# Mutating an antibody Fv against Streptomyces WhiE I

The starting design was an antibody Fv modelled against WhiE I from Streptomyces. Nothing was tested at the bench, so all structures and effects on binding here are computed predictions.

Target: MQRYAITFRVRPGTEEAVKELLMSYRPPKLHAADGTRLLGGSVFMKDGQIVRMIEIDGTLDGLIEHLSQDASIQEVERRLDEYLVEEDRRAADTPDGARAFFRRALMEHVTTRRAPDRAAAADGASS

Starting Fv: VH: EVQLVESGGGLMRPGGSLKLSCAASGFDFDEEWMSWVRQTPEKRLEWVAYILAKTNKSYYADTEKGRFTISRDNAKNTLYLQLSSLKIEDTAMYYCVRMDPWPYAFDYWGQGTSVTVSS VL: DIKMTQSPSSMYASLGERVTFTCKASQDVDDDVSWFQQRPGKSPKTLIYRSDDLLDGVPSRFSGSGSGQDYSLTISSLEYEDMGVYFCLQMFGTPFTFGGGTKLELK

Folding the sequences together gives this model.
């Protein structure tokens, strides 16, 4: 399982519209053409700065390609562009613009820690 | 485990009003979209409404609407459907359904609560 | 409104047979089709979402497929607990609409 995050900023006064946009769209299909699986994600906002974290099992390239081709994601990106600060706006109207935005917005992964899985399947059969 | 328990159904006259409730447990209710689906006596399934998680924005099947209002109380983990101006064709089993935005599915259904509208 | 047409309205099959249910949308619904099973006297249970993804806990003998306007649900080897009515649903556009259902009866 890999985690990736992107970050970008929206113009002051647009925060509520952006939250509504990001909470209301249909997600992309959960498996990509190369076999990459989308496992989940979270979106955070502070002072107009957004962090979107995505969990996958597969490849970053598979994820980027899958998102760039998804009709719902394309529509969200088009609408979001109206709210982005100028330095975060996408190159207009190209699939390469969408890929370039994703790579520019990509955050460095520093570390991941998870609690151990203590499932009852370590089961009471032994006693 | 996910549980959805509907209540508030009953026998009503045309023109009456009724408020259905759905108690939810076993998941983070605040993150889930929720929906109502009904099944007619002819066994047809009809989507009624859904409501987003935090914005409470809602969507309805019947655009002449105003008769039905979906709402939620996240503090009580409860979904509601207010039925007004009831008609005989509103007779159905009403199901509370979790509409998980990830992966975009109606994934868990309650047992239903029955609404009968007759004169 | 997007119309979902299920055919046939009922079918009859033997244990161990491969069974396929079909659902046709009146327009392209971009794989936003779910499938539900309703056993006699029970509430619906979700089997498939987004055309071909199985919900956790659904037996692997169930599979979904399709794209555009044409979608199907397959039971690879029918078991006696599979009796019931099967519904498709499109979630591409509001109002979300169900098919009329296909009743599965065992020989």
């Amino acid at each position: 399982m890999q985690r990736y995050a992107i970050t970008f900023r929206v113009r002051p006064g647009t925060e509520e519209a952006v939250k509504e946009l990001l909470m209301s769209y249909r997600p992309p299909k959960l498996h990509a053409a190369d076999g990459t699986r989308l496992l989940g994600g979270s979106v955070f906002m502070k002072d107009g700065q957004i962090v979107r974290m995505i969990e996958i099992d597969g490849t970053l390239d598979g994820l980027i390609e899958h998102l760039s081709q998804d009709a719902s994601i394309q529509e969200v990106e088009r609408r979001l562009d109206e709210y982005l600060v100028e330095e975060d706006r996408r190159a207009a109207d190209t699939p390469d613009g969408a890929r370039a935005f994703f790579r520019r917005a990509l955050m460095e992964h520093v570390t991941t820690r998870r609690a151990p899985d203590r499932a009852a399947a370590a089961d009471g059969a032994s006693s | 485990e996910v549980q959805l328990v509907e209540s508030g159904g009953g026998l009503m006259r045309p023109g009456g009003s009724l408020k259905l409730s759905c108690a939810a447990s076993g998941f983070d209710f605040d993150e889930e979209w929720m929906s109502w689906v009904r099944q007619t006596p002819e066994k047809r399934l009809e989507w009624v409404a859904y409501i987003l998680a935090k914005t409470n924005k809602s969507y309805y099947a019947d655009t002449e609407k105003g008769r039905f209002t979906i709402s939620r109380d996240n503090a009580k983990n409860t979904l509601y459907l207010q039925l007004s101006s009831l008609k005989i064709e509103d007779t159905a089993m009403y199901y509370c359904v979790r509409m998980d935005p990830w992966p975009y599915a109606f994934d868990y259904w309650g047992q239903g609560t029955s609404v009968t509208v007759s004169s | 409104d997007i119309k979902m047409t299920q055919s046939p309205s009922s079918m009859y099959a033997s244990l161990g047979e491969r069974v396929t249910f079909t659902c046709k949308a009146s327009q392209d619904v971009d794989d936003d089709v779910s499938w539900f099973q309703q056993r006699p006297g029970k509430s619906p249970k979700t089997l498939i979402y987004r055309s071909d993804d199985l919900l956790d806990g659904v037996p692997s003998r169930f599979s979904g497929s399709g794209s555009g306007q044409d979608y199907s649900l397959t039971i690879s080897s029918l078991e006696y607990e599979d009796m019931g009515v099967y519904f498709c649903l499109q979630m591409f556009g509001t109002p979300f609409t169900f098919g009329g259902g296909t009743k599965l009866e065992l020989k």

Numbering is sequential along each chain rather than following an antibody scheme. Binder residues carry VH or VL, and all others belong to the target.

The Fv straddled the target loop from Ser24 to His31. VH Trp102 reached across it to the strand residues Leu38, Leu39 and Gly40, while CDR-H2 met the helix bearing Glu20 and Met23. Aspartates in VL faced the basic Arg26 and Lys29. Each trial was compared with the template, meaning the best design up to that point.

## Trial 1: VH Lys54→Arg, VH Trp102→Phe, VL Asp32→Glu, VL Leu54→Arg

VH Lys54 had rested on Met23, and VH Trp102 on Pro27, Leu30 and the strand. VL Asp32 had paired with Arg26, while VL Leu54 had no steady contact. Together, the mutations increased predicted affinity and became the template.

VH Phe102 kept Leu30 and the strand, VL Glu32 kept the salt bridge, and neither new arginine steadily touched the target. Nearby, VL Asp30 replaced VL Asp52 as the partner of Lys29, and VL Arg50 gained a hydrogen bond to the Pro28 backbone. The loop may have seated better, though no single mutation could be credited.

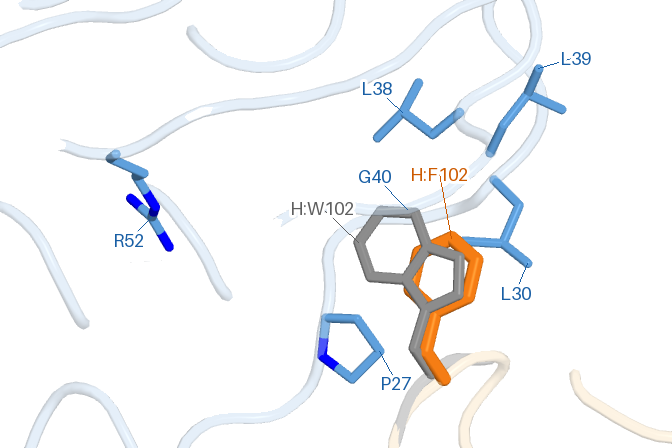
VH Trp102→Phe near target Pro27, Leu30 and Leu38–Gly40, with the old side chain gray, the new one orange and target residues blue. The close-ups each come from a single predicted structure, whose polar contacts are dashed; the text follows the consensus of the predictions, so the two can differ.

## Trial 2: VH Phe102→Met, VL Asp31→Gly

VH Phe102 had covered Leu30 and the strand, whereas VL Asp31 only grazed Lys29. Grafting this pair onto the template left its modelled grip about the same, and the template was kept.

VH Met102 reached the same residues, suggesting that this patch needed hydrophobic bulk more than an aromatic ring. VL Gly31 made no steady contact, but there had been little to lose.

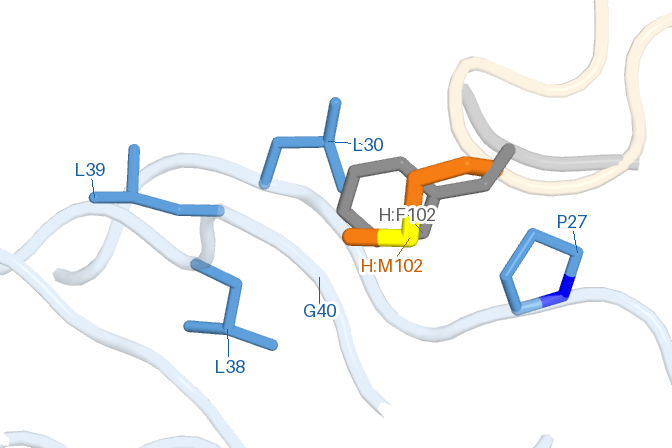
VH Phe102→Met beside target Pro27, Leu30 and Leu38–Gly40.

## Trial 3: VH Thr55→Lys, VH Phe102→Trp, VL Asp30→Tyr, VL Asp53→Ser

VH Thr55 had brushed Met23, and VH Phe102 had filled the hydrophobic patch. VL Asp30 had formed salt bridges with Arg26 and Lys29, and VL Asp53 a hydrogen bond with His31. The mutations greatly weakened predicted binding and were dropped.

VH Lys55 paired with Glu16 and VH Trp102 bonded to the Leu39 backbone, but VL Tyr30 lost contact and VL Ser53 only skimmed His31. Removing acids opposite a basic loop probably outweighed the gains.

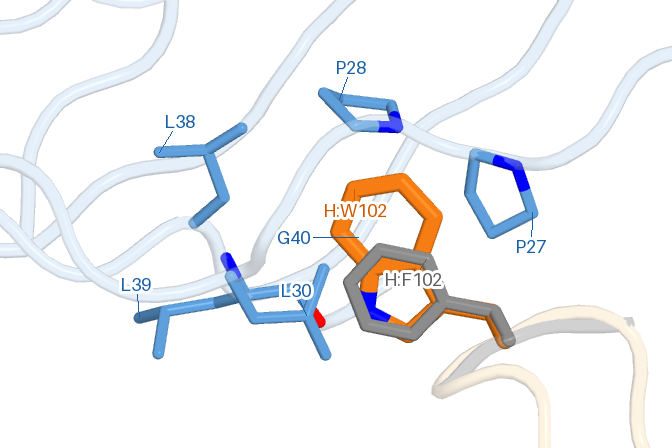
VH Phe102→Trp among target Pro27, Pro28, Leu30 and Leu38–Gly40.

## Trial 4: VH Tyr59→Asp, VL Asp30→Trp

VH Tyr59 had lightly touched Ser24, while VL Asp30 held Arg26 and Lys29. With these mutations introduced, binding was expected to weaken sharply, so the template stayed.

VH Asp59 had no steady partner, and VL Trp30 merely grazed Lys29. An indole cannot replace a carboxylate's charge, making the lost salt bridges the likelier cause.

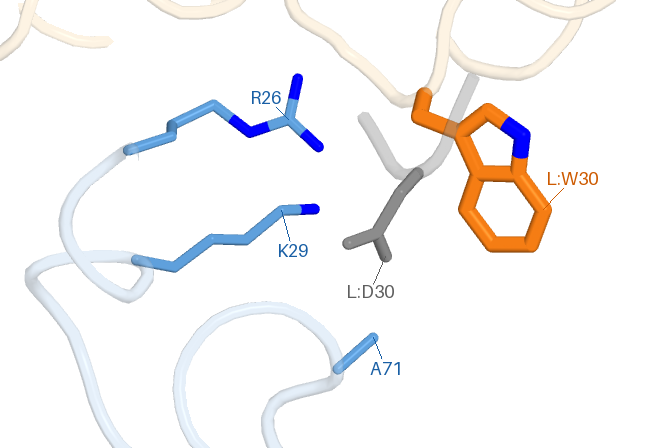
VL Asp30→Trp with target Arg26, Lys29 and Ala71.

## Trial 5: VH Thr55→Ile, VL Asp30→Tyr, VL Arg50→Tyr, VL Met91→Tyr

VH Thr55 and VL Met91 had been marginal contacts for Met23 and Arg26, respectively. VL Asp30 had supplied its salt bridges, and VL Arg50 had bonded to the Pro27 and Pro28 backbone while lying against Lys29. The set markedly decreased computed affinity and was discarded.

VH Ile55 leaned on Glu20 and Met23, VL Tyr50 found backbone bonds to Pro27 and Lys29, and VL Tyr91 stayed marginal. VL Tyr30 touched Ala71 instead of the basic residues, again suggesting that the missing charge mattered.

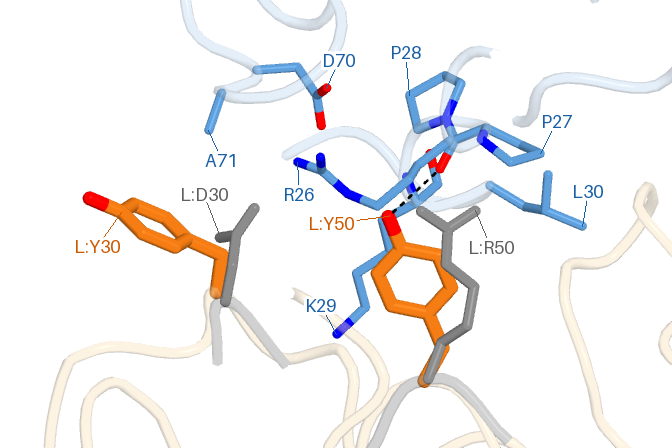
VL Arg50→Tyr and VL Asp30→Tyr around target Arg26–Leu30 and Ala71.

## Trial 6: VH Trp33→Phe, VH Pro103→Thr, VL Asp31→Asn, VL Arg50→Lys

VH Trp33 had sat on Ser24 and VH Pro103 on Leu30. VL Asp31 had brushed Lys29, and VL Arg50 had held the loop backbone. Adding these mutations severely loosened the predicted grip, and they were rejected.

The complex could not be placed reliably, so there were no new contacts to read. Lysine keeps arginine's charge but lacks its broad hydrogen-bonding group, which may have contributed.

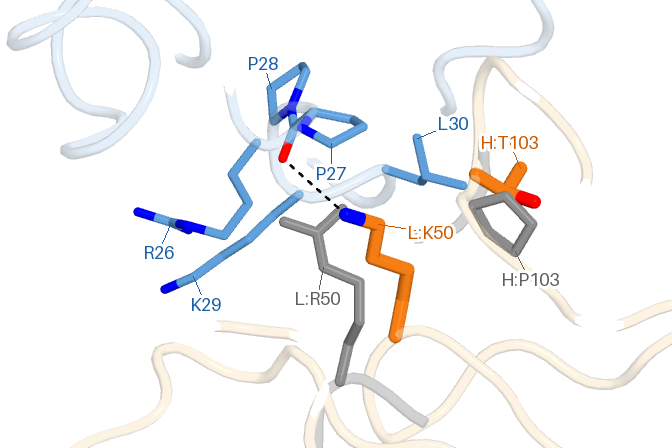
VL Arg50→Lys and VH Pro103→Thr with target Arg26–Leu30.

## Trial 7: VH Phe102→Tyr, VH Tyr104→Gln

VH Phe102 had lain against Leu30 and the strand, and VH Tyr104 against Arg26 and Pro27. The pair weakened modelled binding drastically and was not kept.

No trustworthy binding mode emerged. A hydroxyl in the hydrophobic patch or the loss of the ring over Pro27 could have been responsible.

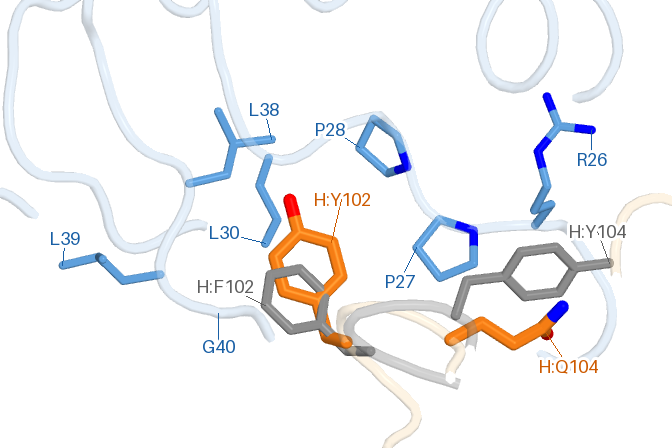
VH Phe102→Tyr and VH Tyr104→Gln near target Arg26, Pro27, Leu30 and Leu38–Gly40.

## Trial 8: VH Tyr104→Phe, VL Asp31→Trp

VH Tyr104 had covered Arg26 and Pro27, with VL Asp31 at the fringe of Lys29. Once both were replaced, binding was predicted to be far weaker, and the template stood.

VH Phe104 kept the same partners. VL Trp31 pressed against Lys29, which lost its salt bridge to VL Asp30. Since glycine had been tolerated at VL position 31, added bulk was a plausible culprit, though the missing tyrosine hydroxyl could also have mattered.

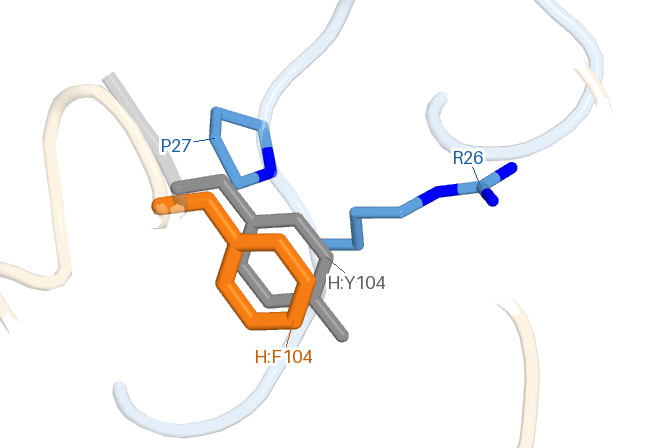
VH Tyr104→Phe against target Arg26 and Pro27.

## Trial 9: VH Leu52→Tyr, VH Tyr59→Arg

VH Leu52 had touched Met23 and Ser24, and VH Tyr59 had skimmed Ser24. These mutations hardly altered predicted affinity and were not carried forward.

VH Tyr52 kept Ser24, VH Arg59 made no steady contact, and VH Trp33 gained a bond to the Met23 backbone. This edge of the interface appeared tolerant.

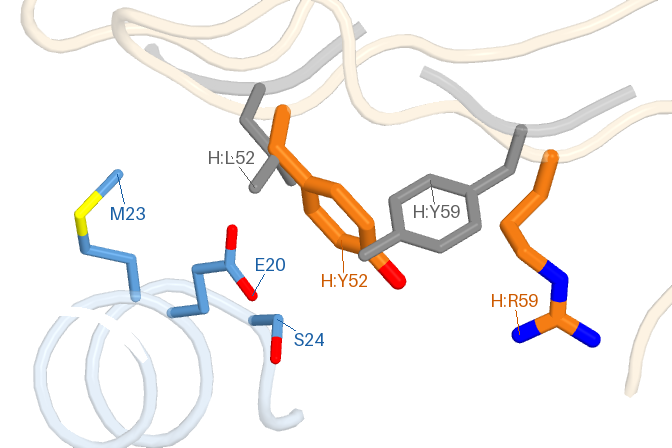
VH Leu52→Tyr and VH Tyr59→Arg near target Glu20, Met23 and Ser24.

## Trial 10: VH Trp33→Phe, VH Ala53→Tyr, VL Arg50→Leu

VH Trp33 had rested on Ser24, VH Ala53 had grazed Met23, and VL Arg50 had bonded to the loop backbone. Grafting in the mutations greatly loosened the computed grip, so they were dropped.

The Fv's position was too uncertain to assign contacts. Leucine's side chain cannot donate hydrogen bonds, which offered one possible explanation.

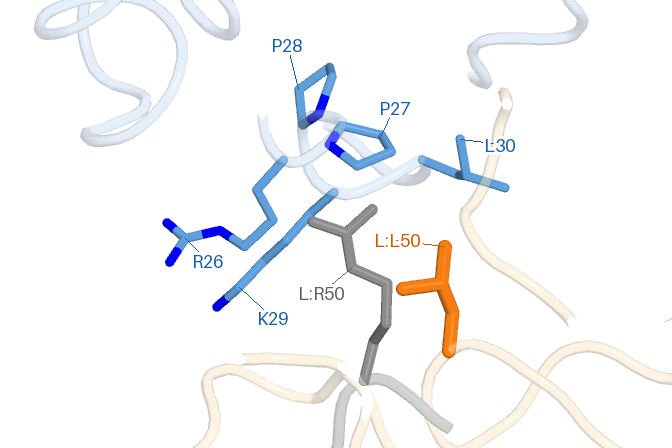
VL Arg50→Leu beside target Arg26–Leu30.

## Trial 11: VH Thr55→Gly, VH Asn56→Ser, VL Phe92→Asp

VH Thr55 had brushed Met23, VH Asn56 had no steady partner, and VL Phe92 had leaned on Arg26. The combination strengthened predicted binding and became the template.

VL Asp92 took over the Arg26 salt bridge from VL Asp30 and added a backbone hydrogen bond. VH Gly55 made no steady contact, but VH Ser56 bonded to Glu20, VH Arg54 paired with Glu16, and VH Trp33 reached Tyr25 and the Met23 backbone. Glycine may have let CDR-H2 settle against the helix, although either chain could have supplied the gain.

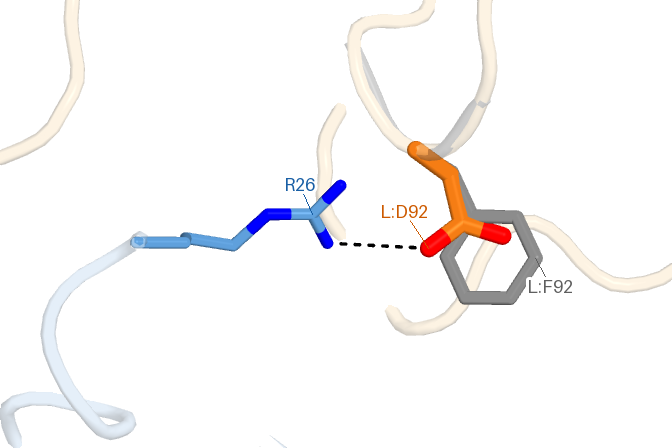
VL Phe92→Asp at target Arg26, with the old binder laid onto the new pose.

## Trial 12: VH Arg54→Leu, VL Arg50→Thr, VL Met91→Trp

VH Arg54 had paired with Glu16 and Glu20, VL Arg50 had held the Pro27 and Pro28 backbone, and VL Met91 had made a backbone bond with Arg26. With all replaced, binding was expected to weaken substantially, and the template was retained.

The Fv shifted. VH Leu54 kept only Met23, VL Thr50 moved to Leu30 and His31, and VL Trp91 grazed Leu30. VH Tyr104 also let go of Arg26. Losing polar anchors on both sides probably allowed the slip.

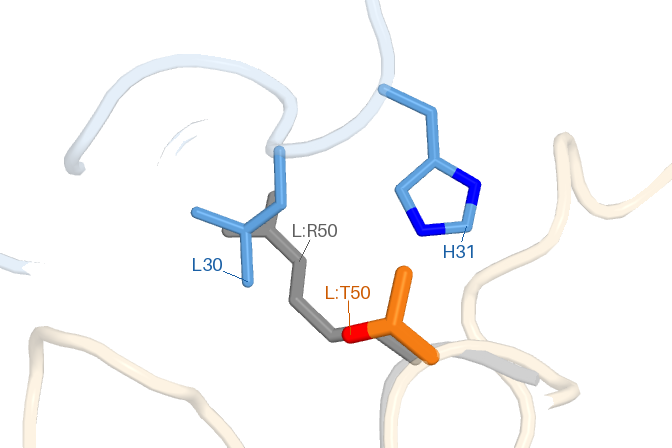
VL Arg50→Thr near target Leu30 and His31, with the old binder laid onto the new pose.

## Trial 13: VL Asp31→Ile, VL Arg50→Ile

VL Asp31 no longer had a steady contact, while VL Arg50 still held the loop backbone and flanked Lys29. The isoleucines sharply decreased predicted affinity and were discarded.

The model found no dependable placement. Losing the backbone bonds seemed the likelier cause, though branched bulk at VL position 31 was not ruled out.

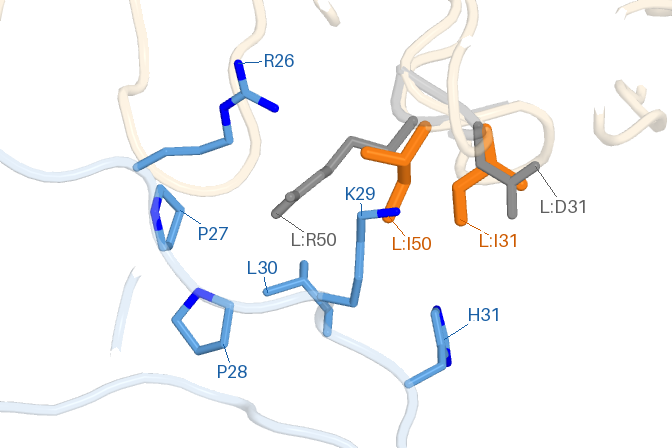
VL Arg50→Ile and VL Asp31→Ile near target Arg26–His31, with the variant laid onto the earlier design's pose.

## Trial 14: VH Trp33→Phe, VH Pro101→Leu, VL Asp92→Ser

VH Trp33 had bonded to the Met23 backbone and covered Ser24 and Tyr25. VH Pro101 had skimmed Pro27, and VL Asp92 had paired with Arg26. Placing these mutations on the template loosened its modelled grip considerably, and they were rejected.

VH Phe33 and VH Leu101 both rested on Ser24, while VL Ser92 only brushed Arg26, which also lost its bond to VH Tyr104. Removing both the indole NH and the carboxylate probably explained much of the decline.

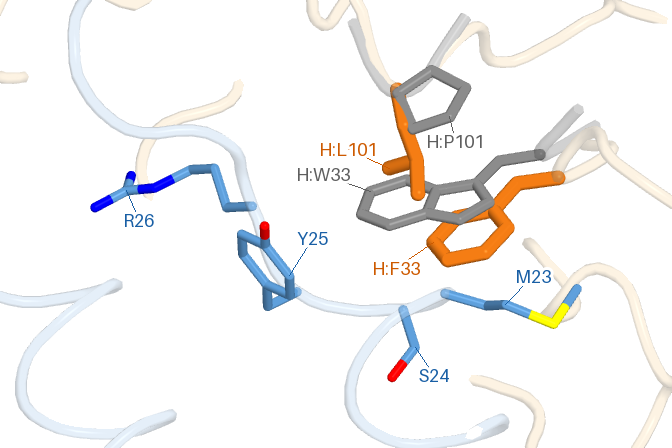
VH Trp33→Phe and VH Pro101→Leu along target Met23–Arg26.

## Trial 15: VH Pro103→Ile, VL Gly93→Lys

VH Pro103 had lightly touched Pro27 and Leu30, and VL Gly93 had grazed Arg26. The pair strengthened computed binding and became the template.

VH Ile103 settled onto Leu30, and VH Phe102 traded Pro27 for Leu38. VL Lys93 stayed marginal, so better hydrophobic packing was the likelier reason, though it was not isolated.

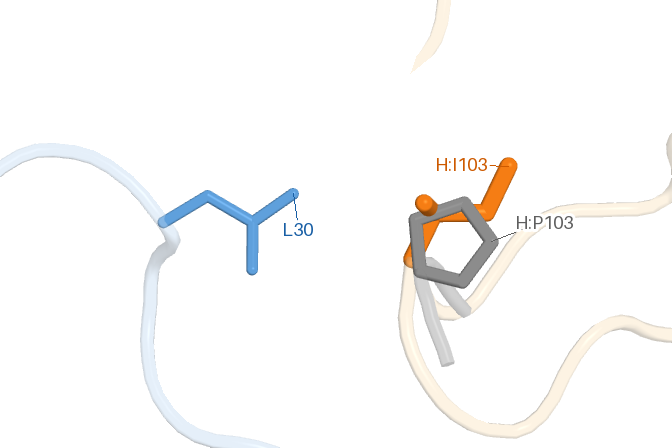
VH Pro103→Ile against target Leu30.

## Trial 16: VH Ser56→Thr, VH Phe102→Val, VH Ile103→Tyr, VL Arg50→Leu

VH Ser56 had bonded to Glu20, VH Phe102 and VH Ile103 had shared Leu30, and VL Arg50 had held the loop backbone. With these mutations in place, binding was predicted to weaken greatly, so the template stayed.

No reliable complex was obtained. Valine may have been too short to reach the strand, and leucine again removed the backbone bonds.

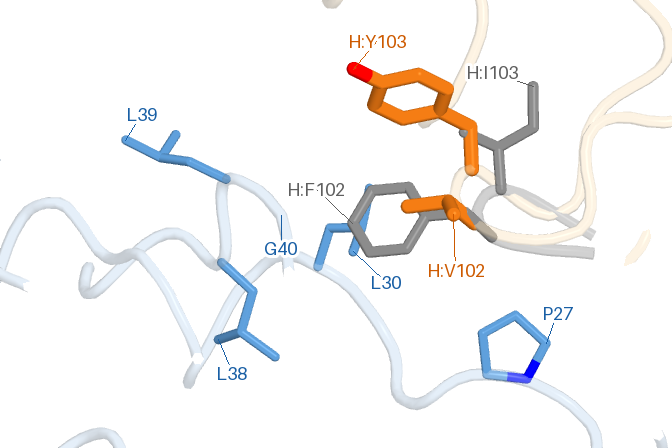
VH Phe102→Val and VH Ile103→Tyr near target Pro27, Leu30 and Leu38–Gly40.

## What this target wants from a binder

The best design carried the mutations from trials 1, 11 and 15. It was predicted to bind far better than the start, with a confidently modelled interface.

Final Fv: VH: EVQLVESGGGLMRPGGSLKLSCAASGFDFDEEWMSWVRQTPEKRLEWVAYILARGSKSYYADTEKGRFTISRDNAKNTLYLQLSSLKIEDTAMYYCVRMDPFIYAFDYWGQGTSVTVSS VL: DIKMTQSPSSMYASLGERVTFTCKASQDVDDEVSWFQQRPGKSPKTLIYRSDDRLDGVPSRFSGSGSGQDYSLTISSLEYEDMGVYFCLQMDKTPFTFGGGTKLELK

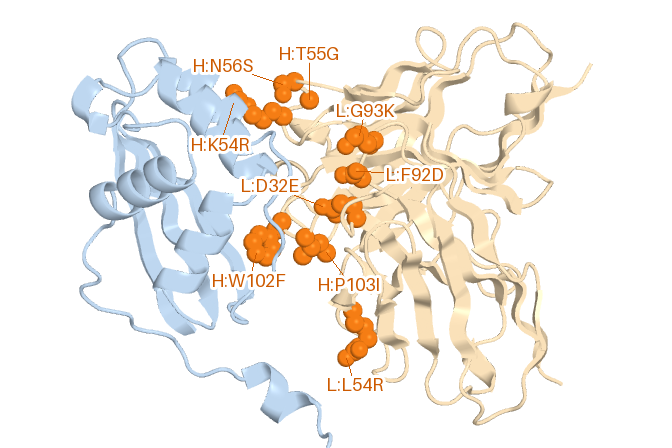
The final complex, with the target pale blue, the binder pale orange and side chains that differ from the start as orange spheres.

The predictions favored acids around the basic loop, with VL Asp30 facing Lys29 and VL Glu32 and VL Asp92 facing Arg26. They also favored VL Arg50 on the loop backbone, VH Tyr104 over Arg26 and Pro27, and VH Trp33 over Ser24 and Tyr25. At the edges, the best design used VL Asp53 for His31, VH Arg54 for Glu16 and VH Ser56 for Glu20.

The patch formed by Leu30 and the strand suited a sizeable hydrophobe at VH position 102, either phenylalanine or methionine, with isoleucine beside it at VH position 103 in the best design.

The changes to avoid were aromatics at VL position 30, bulk at VL position 31, and replacement of VL Arg50, VH Trp33 or VH Tyr104. Every variant containing one was predicted to bind far worse, although each also carried other mutations.